# Antibody variants against a bacterial HigA2-like helix-turn-helix domain-containing protein

Target sequence: MTDLKISKGSANVFADLGFGPQESQNLLLRSQTMVALVQWFHASGLTQAVAAKTLGVTQPRLNQLLKGKIEIFSLDALVNMATSAGMRVGLSIRPQTSVKVRTAAPAKRAPNTKQGLRAAG

Starting antibody Fv, numbered sequentially along each chain: VH: QVQLVQSGAEVKKPGSSVKVSCKASGYTFTKYNIEWVRQAPGQGLEWMGIINPLLGITDYNQRFKGRVTITADESTSTAYMELSSLRSEDTAVYYCARTGGGIKGGLALWGQGTLVTVSS VL: DIVMTQTPLSLSVTPGQPASISCRSSQSLFDPGRPQSLHWYLQKPGQSPQLLIYEVSDRASGVPDRFSGSGSGTDFTLKISRVEAEDVGVYYCMQTFGFTDTFGQGTKLEIK

Predicted structure:
Amino acid sequence: MTDLKISKGSANVFADLGFGPQESQNLLLRSQTMVALVQWFHASGLTQAVAAKTLGVTQPRLNQLLKGKIEIFSLDALVNMATSAGMRVGLSIRPQTSVKVRTAAPAKRAPNTKQGLRAAG
Amino acid sequence: QVQLVQSGAEVKKPGSSVKVSCKASGYTFTKYNIEWVRQAPGQGLEWMGIINPLLGITDYNQRFKGRVTITADESTSTAYMELSSLRSEDTAVYYCARTGGGIKGGLALWGQGTLVTVSS
Amino acid sequence: DIVMTQTPLSLSVTPGQPASISCRSSQSLFDPGRPQSLHWYLQKPGQSPQLLIYEVSDRASGVPDRFSGSGSGTDFTLKISRVEAEDVGVYYCMQTFGFTDTFGQGTKLEIK
Repeated sequence: MTDLKISKGSANVFADLGFGPQESQNLLLRSQTMVALVQWFHASGLTQAVAAKTLGVTQPRLNQLLKGKIEIFSLDALVNMATSAGMRVGLSIRPQTSVKVRTAAPAKRAPNTKQGLRAAG
Repeated sequence: QVQLVQSGAEVKKPGSSVKVSCKASGYTFTKYNIEWVRQAPGQGLEWMGIINPLLGITDYNQRFKGRVTITADESTSTAYMELSSLRSEDTAVYYCARTGGGIKGGLALWGQGTLVTVSS
Repeated sequence: DIVMTQTPLSLSVTPGQPASISCRSSQSLFDPGRPQSLHWYLQKPGQSPQLLIYEVSDRASGVPDRFSGSGSGTDFTLKISRVEAEDVGVYYCMQTFGFTDTFGQGTKLEIK
């Protein structure tokens, strides 16, 4: 019930909307986590006061989350809230295919898909 | 230039609905929330609600519960506010607005306003 | 809802003189570790509102430095050090702390 649903049109919907590559990746992760938290709140039946306490934030902070004000939330903050809500947060990091990267450089870094991270996806 | 351009004035009968459009240009539409504020003649400002156009997340002033629907169309960079079951006291200028760049709380960009007149 | 109360409701000022507008909230807007969500707008005759001050004291782009904001908790102030003819209009404070954003009732500023 807390799973984020992503369009099948692209690996990163923000890149399709014209955001820069670094911003697009970050926004995707933040949006997935934010939507999960909003869905969790609506499914919980909690009052806003109890939900804010559960997430470890103030009521004004919860208000901003519930209004979808993604620009004021860091990935760190969203992951911490998701963890406090009892969500399991995982991160999968893989090399990008050469089709998606238009550079002379090879794909960077070894993939690491085994590390259990608390960051949402 | 960065701007919000709203649809034109409307005259409506009580009990009907109105849908006001807010076309964004000069920036990436889905990067910012759109908020709606109205102003009755000679009166102050009243917040109606907000939409995140990318995620579809909305929030409404409970005063309008059940009568206001805010939507966004990413393909046309346009937000909409629909107010149903109109009454004479809904006669107002309706504004769309957006925050400034970065992480800022104030509404820095405003549409020109749309007068909606509700009369028999 | 958080009620925002402005005083005075109208203000008549000789050009070049200072003006001060008070905005009080029914609840504290203090938010630990974050800026307080109190903003000021000017609506000139026949125009849309324009942002003057956001987060208590930060001037919006293009706003002259004769406008300043201050305050904390429940008590906030907008000051105009020297009123000019172009400052005529209605001033609103707004809080975005509560779940419903609310405005003060407005302060009409006129030139004597």

All structures and outcomes here are computational predictions, and none has been confirmed by experiment.

## Light-chain R to L at position 34

The first trial replaces light-chain R34 with L, and the modelled interface improves. The arginine rests against target R61, putting like charges together, whereas leucine meets target P60. Relief of that repulsion probably explains the gain, although light-chain D101 loses its salt bridge to target K67. This variant becomes the working design.

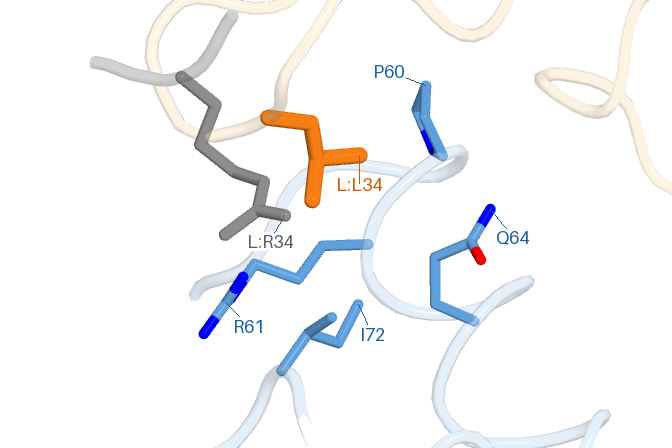
Light-chain R to L at position 34, with the old side chain gray, the new one orange, and target P60, R61, Q64 and I72 blue. In every panel, a dashed line is a polar contact in that particular model; the description keeps to bonds found in a majority of the models.

## Light-chain F to K at position 97

With K replacing light-chain F97, computed binding goes down sharply. The phenylalanine lies against target P60 and has a backbone hydrogen bond to target N63. The variant cannot be placed reliably, so losing the ring's fit against proline is only a plausible cause. F97 stays.

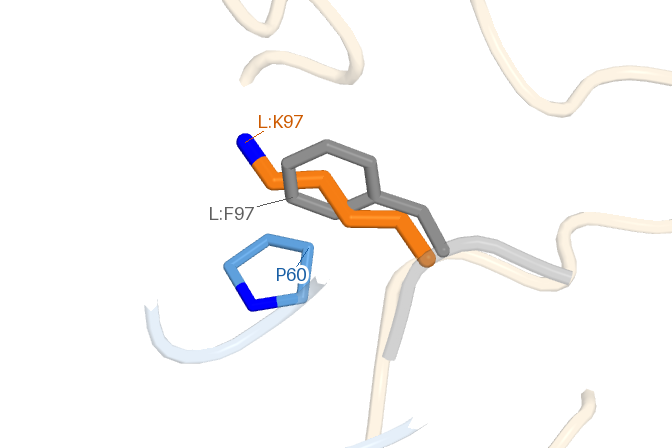
Light-chain F to K at position 97, beside target P60.

## Light-chain F to K at position 99

Changing light-chain F99 to K is expected to enhance affinity. Phenylalanine touches target Q48, Q59, N63 and L66, while lysine keeps only Q48. However, the light-chain D101 salt bridge returns, and light-chain G33 and G98 gain backbone hydrogen bonds to target R61 and K67, respectively. A flexible, charged residue may suit this largely polar patch. K99 is carried forward.

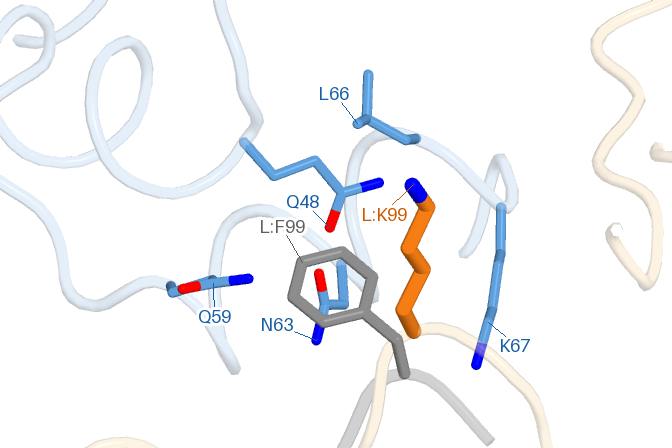
Light-chain F to K at position 99, with target Q48, Q59, N63, L66 and K67.

## Light-chain K to L at position 99

When light-chain K99 becomes L, the modelled interaction gets weaker. Leucine reaches target N63 and L66 as well as Q48, but the antibody shifts and heavy-chain I103 leaves target E71. Extra hydrophobic contact seems a poor substitute for a long, positive side chain, so K99 remains.

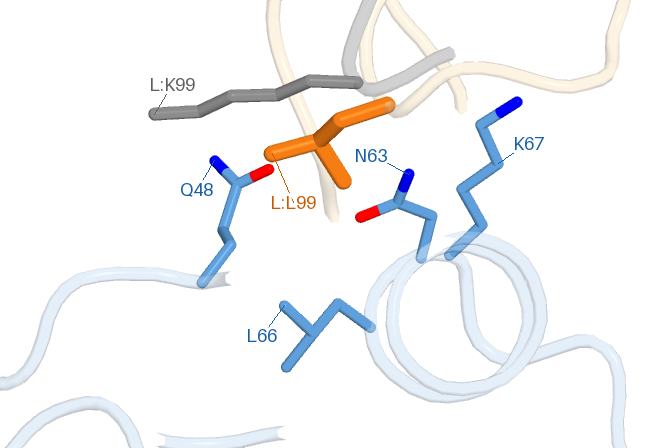
Light-chain K to L at position 99 near target Q48, N63 and L66, with the old binder overlaid on the new pose.

## Heavy-chain G to P at position 102 and I to W at 103, light-chain K to R at 99

This trial combines heavy-chain P102 and W103 with light-chain R99, and computed binding goes up. Arginine hydrogen bonds to target Q48 and lies along N63 and L66. In CDR-H3, proline only grazes target E71, as glycine does, while tryptophan keeps isoleucine's contact with E71 but loses target I72. The arginine is an appealing explanation, but the pose moves and no replacement is tested alone. All three enter the working design.

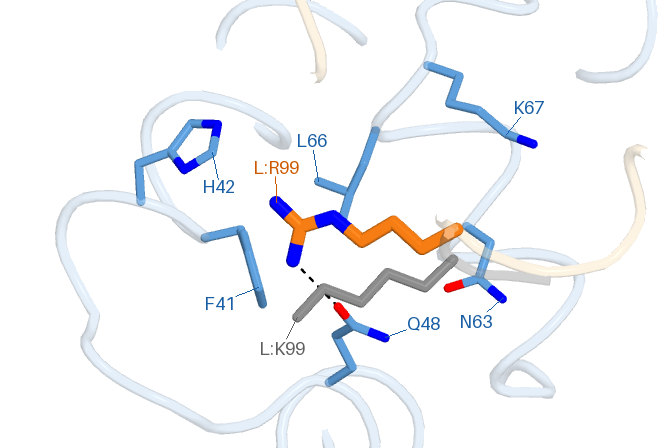
Light-chain K to R at position 99 near target Q48, N63 and L66, with the old binder overlaid on the new pose.

## Light-chain F to H at position 97

Replacing light-chain F97 with H leaves computed binding about level. Histidine preserves the contact with target P60 and the backbone hydrogen bond to N63, though the bond to Q64 disappears as the antibody moves. Another flat ring can apparently do this job. The working design keeps F97.

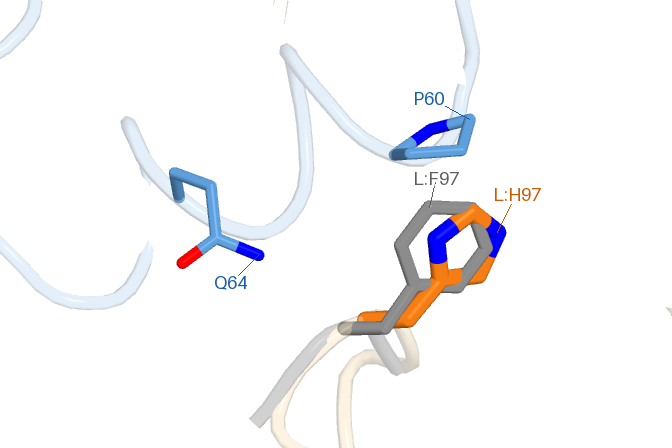
Light-chain F to H at position 97, with target P60 and Q64.

## Heavy-chain T to A at position 30 and L to V at 55

With heavy-chain T30 changed to A and L55 to V, the modelled interface improves. Either residue at position 30 merely brushes target L17. Valine retains target S31 and V35 but gives up I70, and neighbouring heavy-chain I57 gains target M34 and V35. The shorter side chain may let CDR-H2 settle against this helix, though the replacements' effects cannot be separated. Both are kept.

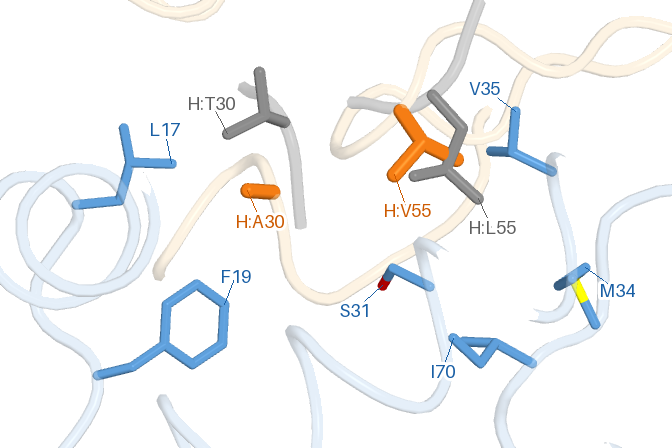
Heavy-chain T to A at position 30 and L to V at 55, with target L17, S31, M34, V35 and I70.

## Light-chain L to R at position 34 and R to W at 99

Putting R at light-chain position 34 and W at 99 is expected to reduce affinity greatly. Leucine's contacts with target P60, R61 and Q64 give way to a positive charge against R61. Tryptophan still touches target Q48 and N63, but lacks arginine's hydrogen bond to Q48. Either change could contribute, and neither is kept.

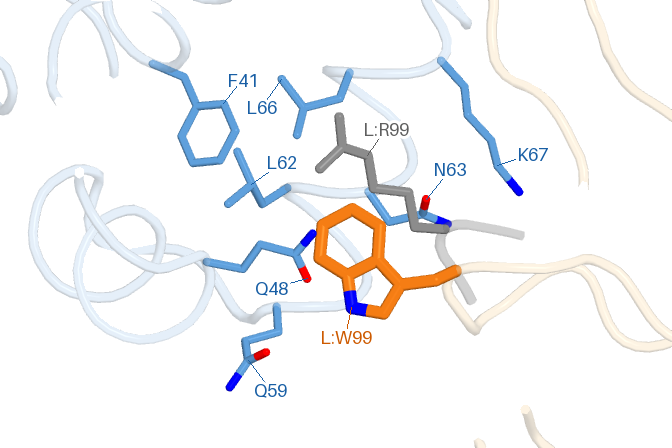
Light-chain R to W at position 99, with target Q48, L62, N63 and K67.

## Light-chain P to E at position 32 and L to G at 34

Light-chain P32 becomes E and L34 becomes G, and the modelled interface deteriorates. Position 32 has no lasting target contact in either form, while glycine gives up leucine's hold on target P60, R61 and Q64. The pose changes, and light-chain G33 loses its backbone bond to R61. Lost packing and a looser CDR-L1 are both plausible causes. The pair is dropped.

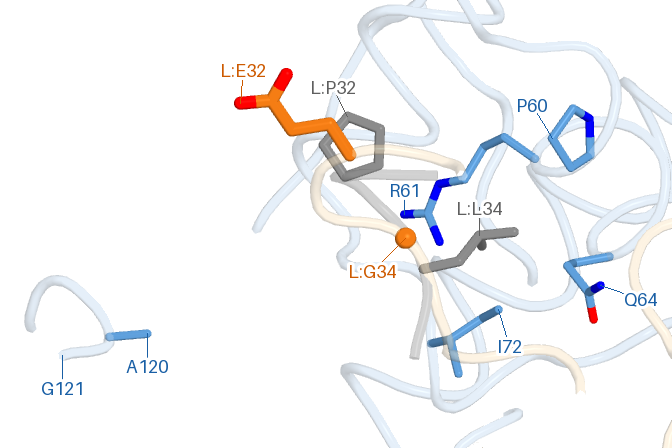
Light-chain P to E at position 32 and L to G at 34, with target P60, R61 and Q64.

## Light-chain G to N at position 33

Swapping light-chain G33 for N makes little difference to the modelled interaction. Glycine's backbone hydrogen bond to target R61 gives way to a glancing touch. New contacts from heavy-chain N52 to target G68 and heavy-chain V55 to target L4 may compensate. G33 is retained.

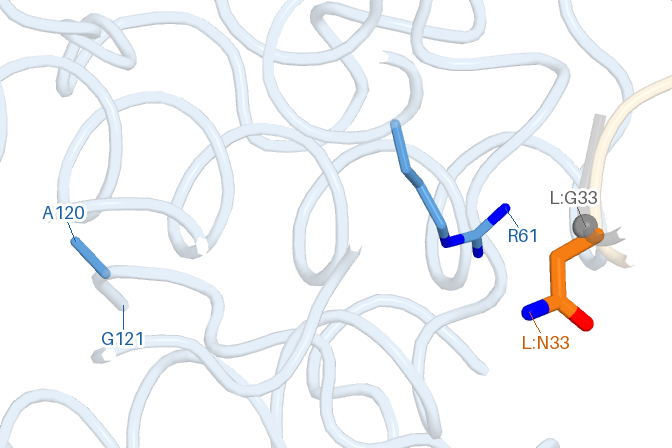
Light-chain G to N at position 33, with target R61, A120 and G121.

## Heavy-chain W to G at position 103, light-chain F to R at 97

With G replacing heavy-chain W103 and R replacing light-chain F97, computed binding goes down. Position 103 only skims target E71 before and after. Arginine maintains the contact with target P60 but loses the backbone bond to Q64, and light-chain L34 also leaves Q64 in the shifted pose. This fits a preference for a ring at 97, although a more flexible CDR-H3 could matter too. Neither replacement is adopted.

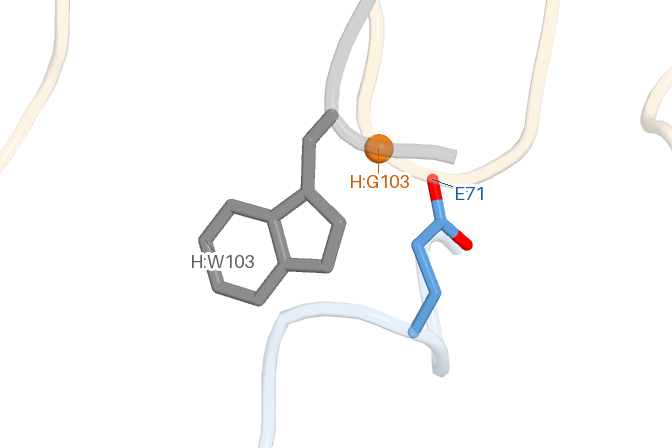
Heavy-chain W to G at position 103 near target E71, with the old binder overlaid on the new pose.

## Light-chain L to V at position 34 and D to R at 101

When light-chain L34 becomes V and D101 becomes R, the modelled interaction gets much weaker. No dependable structure emerges, leaving only the old contacts as clues. Aspartate pairs with target K67, so arginine could turn attraction into repulsion, and valine may fall short of target P60, R61 and Q64. The working design is unchanged.

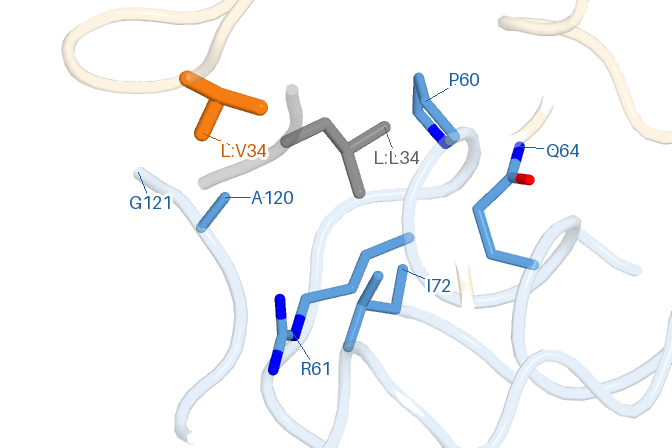
Light-chain L to V at position 34 near target P60, R61 and Q64, with the variant overlaid on the earlier design's pose.

## Heavy-chain I to D at position 50

Replacing heavy-chain I50 with D makes the modelled interface deteriorate severely. Isoleucine rests against target K67, whereas aspartate forms a salt bridge with it, as does heavy-chain D59. Yet K67 loses its contact with heavy-chain W47 and its backbone bond with light-chain T96. The new charge pairs probably cannot repay the lost packing and the cost of stripping water from aspartate. I50 stays.

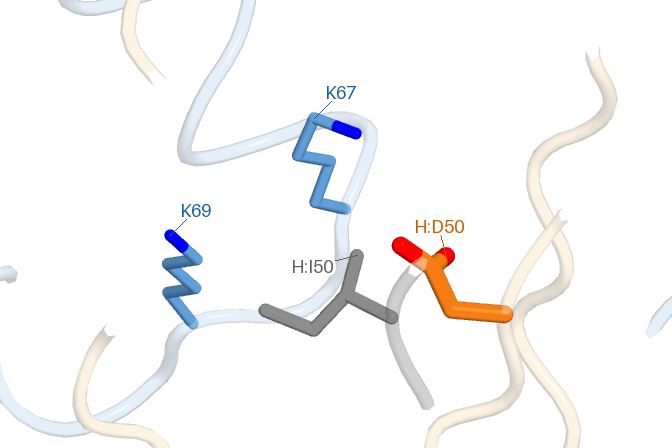
Heavy-chain I to D at position 50, with target K67 and K69.

## Heavy-chain I to Y at position 50, light-chain P to N at 32 and G to N at 33

This trial introduces heavy-chain Y50 with light-chain N32 and N33, and computed binding goes down steeply. Tyrosine still meets target K67, but the antibody shifts, separating heavy-chain W47 from K67 and breaking the hydrogen bond from heavy-chain N52 to target G68. Light-chain N32 makes no stable contact, and N33 leans on target R61. Since N33 alone is tolerated, suspicion falls on the bulky tyrosine or the lost proline. All three are set aside.

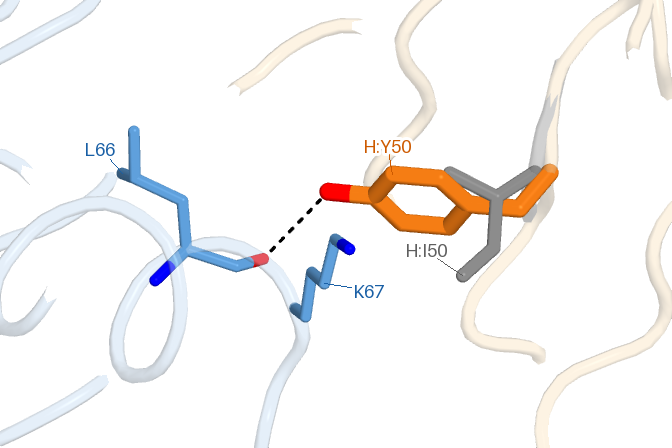
Heavy-chain I to Y at position 50 near target L66 and K67, with the old binder overlaid on the new pose.

## Light-chain D to N at position 31, G to E at 33 and F to Y at 97

Together, light-chain N31, E33 and Y97 are expected to reduce affinity. Asparagine keeps aspartate's hydrogen bond to target T58 but loses the close fit against T58 and P60. Glutamate forfeits glycine's backbone bond to target R61 without forming a salt bridge. Tyrosine reproduces phenylalanine's contacts, which points tentatively to the CDR-L1 replacements. None is carried forward.

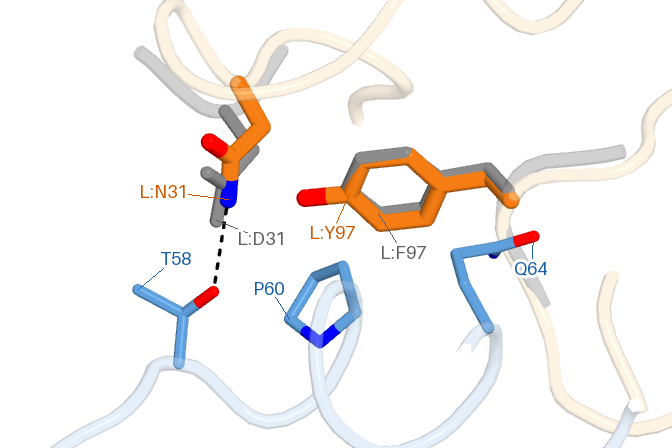
Light-chain D to N at position 31 and F to Y at 97, with target T58, P60 and Q64.

## Heavy-chain L to V at position 54 and W to D at 103, light-chain D to Y at 31

With heavy-chain V54 and D103 alongside light-chain Y31, the modelled interaction gets far weaker. The variant's placement is too uncertain for contacts to explain why. Valine may lose leucine's reach to target F14 and L27, aspartate may repel target E71, and tyrosine may disrupt the hydrogen bond to target T58. The working design stands.

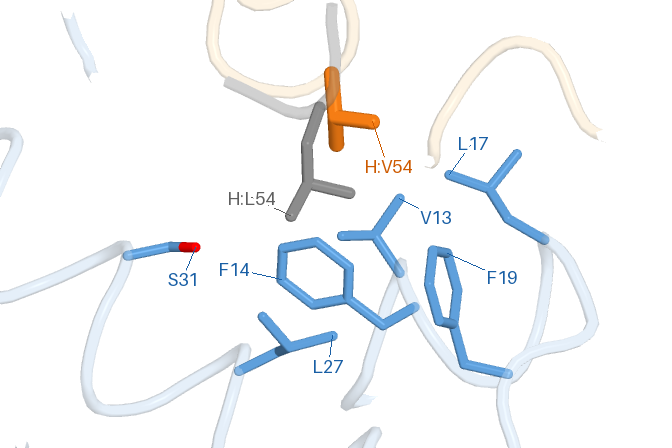
Heavy-chain L to V at position 54, with target F14, L17 and L27.

## The resulting design

The best design of the series carries heavy-chain A30, V55, P102 and W103 with light-chain L34 and R99. Its computed binding is far stronger than the starting design's, and its interface is predicted with confidence.

Final sequence: VH: QVQLVQSGAEVKKPGSSVKVSCKASGYTFAKYNIEWVRQAPGQGLEWMGIINPLVGITDYNQRFKGRVTITADESTSTAYMELSSLRSEDTAVYYCARTGGPWKGGLALWGQGTLVTVSS VL: DIVMTQTPLSLSVTPGQPASISCRSSQSLFDPGLPQSLHWYLQKPGQSPQLLIYEVSDRASGVPDRFSGSGSGTDFTLKISRVEAEDVGVYYCMQTFGRTDTFGQGTKLEIK

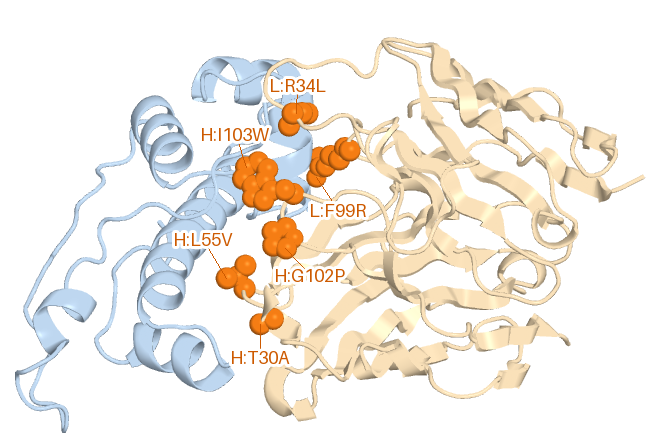
The whole final complex, with the target pale blue, the binder pale orange and side chains that differ from the start as orange spheres.

## What this target wants from a binder

Around target K67, the predictions favor nonpolar support from heavy-chain W47 and I50, with light-chain D101 supplying the opposite charge. They also favor aliphatic side chains at heavy-chain positions 54, 55 and 57, facing the helices that bear target F14, L27, M34 and V35.

Near target P60 and R61, the preferred light-chain residues are leucine at 34 and a ring such as F or H at 97, with D31 hydrogen bonding to target T58. Beside target Q48, light-chain position 99 fares best with a long, positive side chain, K or R.

The predictions argue against positive charge at light-chain 34 or 97 and aspartate at heavy-chain 50. Combined replacements also cast doubt on arginine at light-chain 101 and tyrosine at heavy-chain 50. An added contact or salt bridge can still lower computed binding when the interactions around it are disturbed.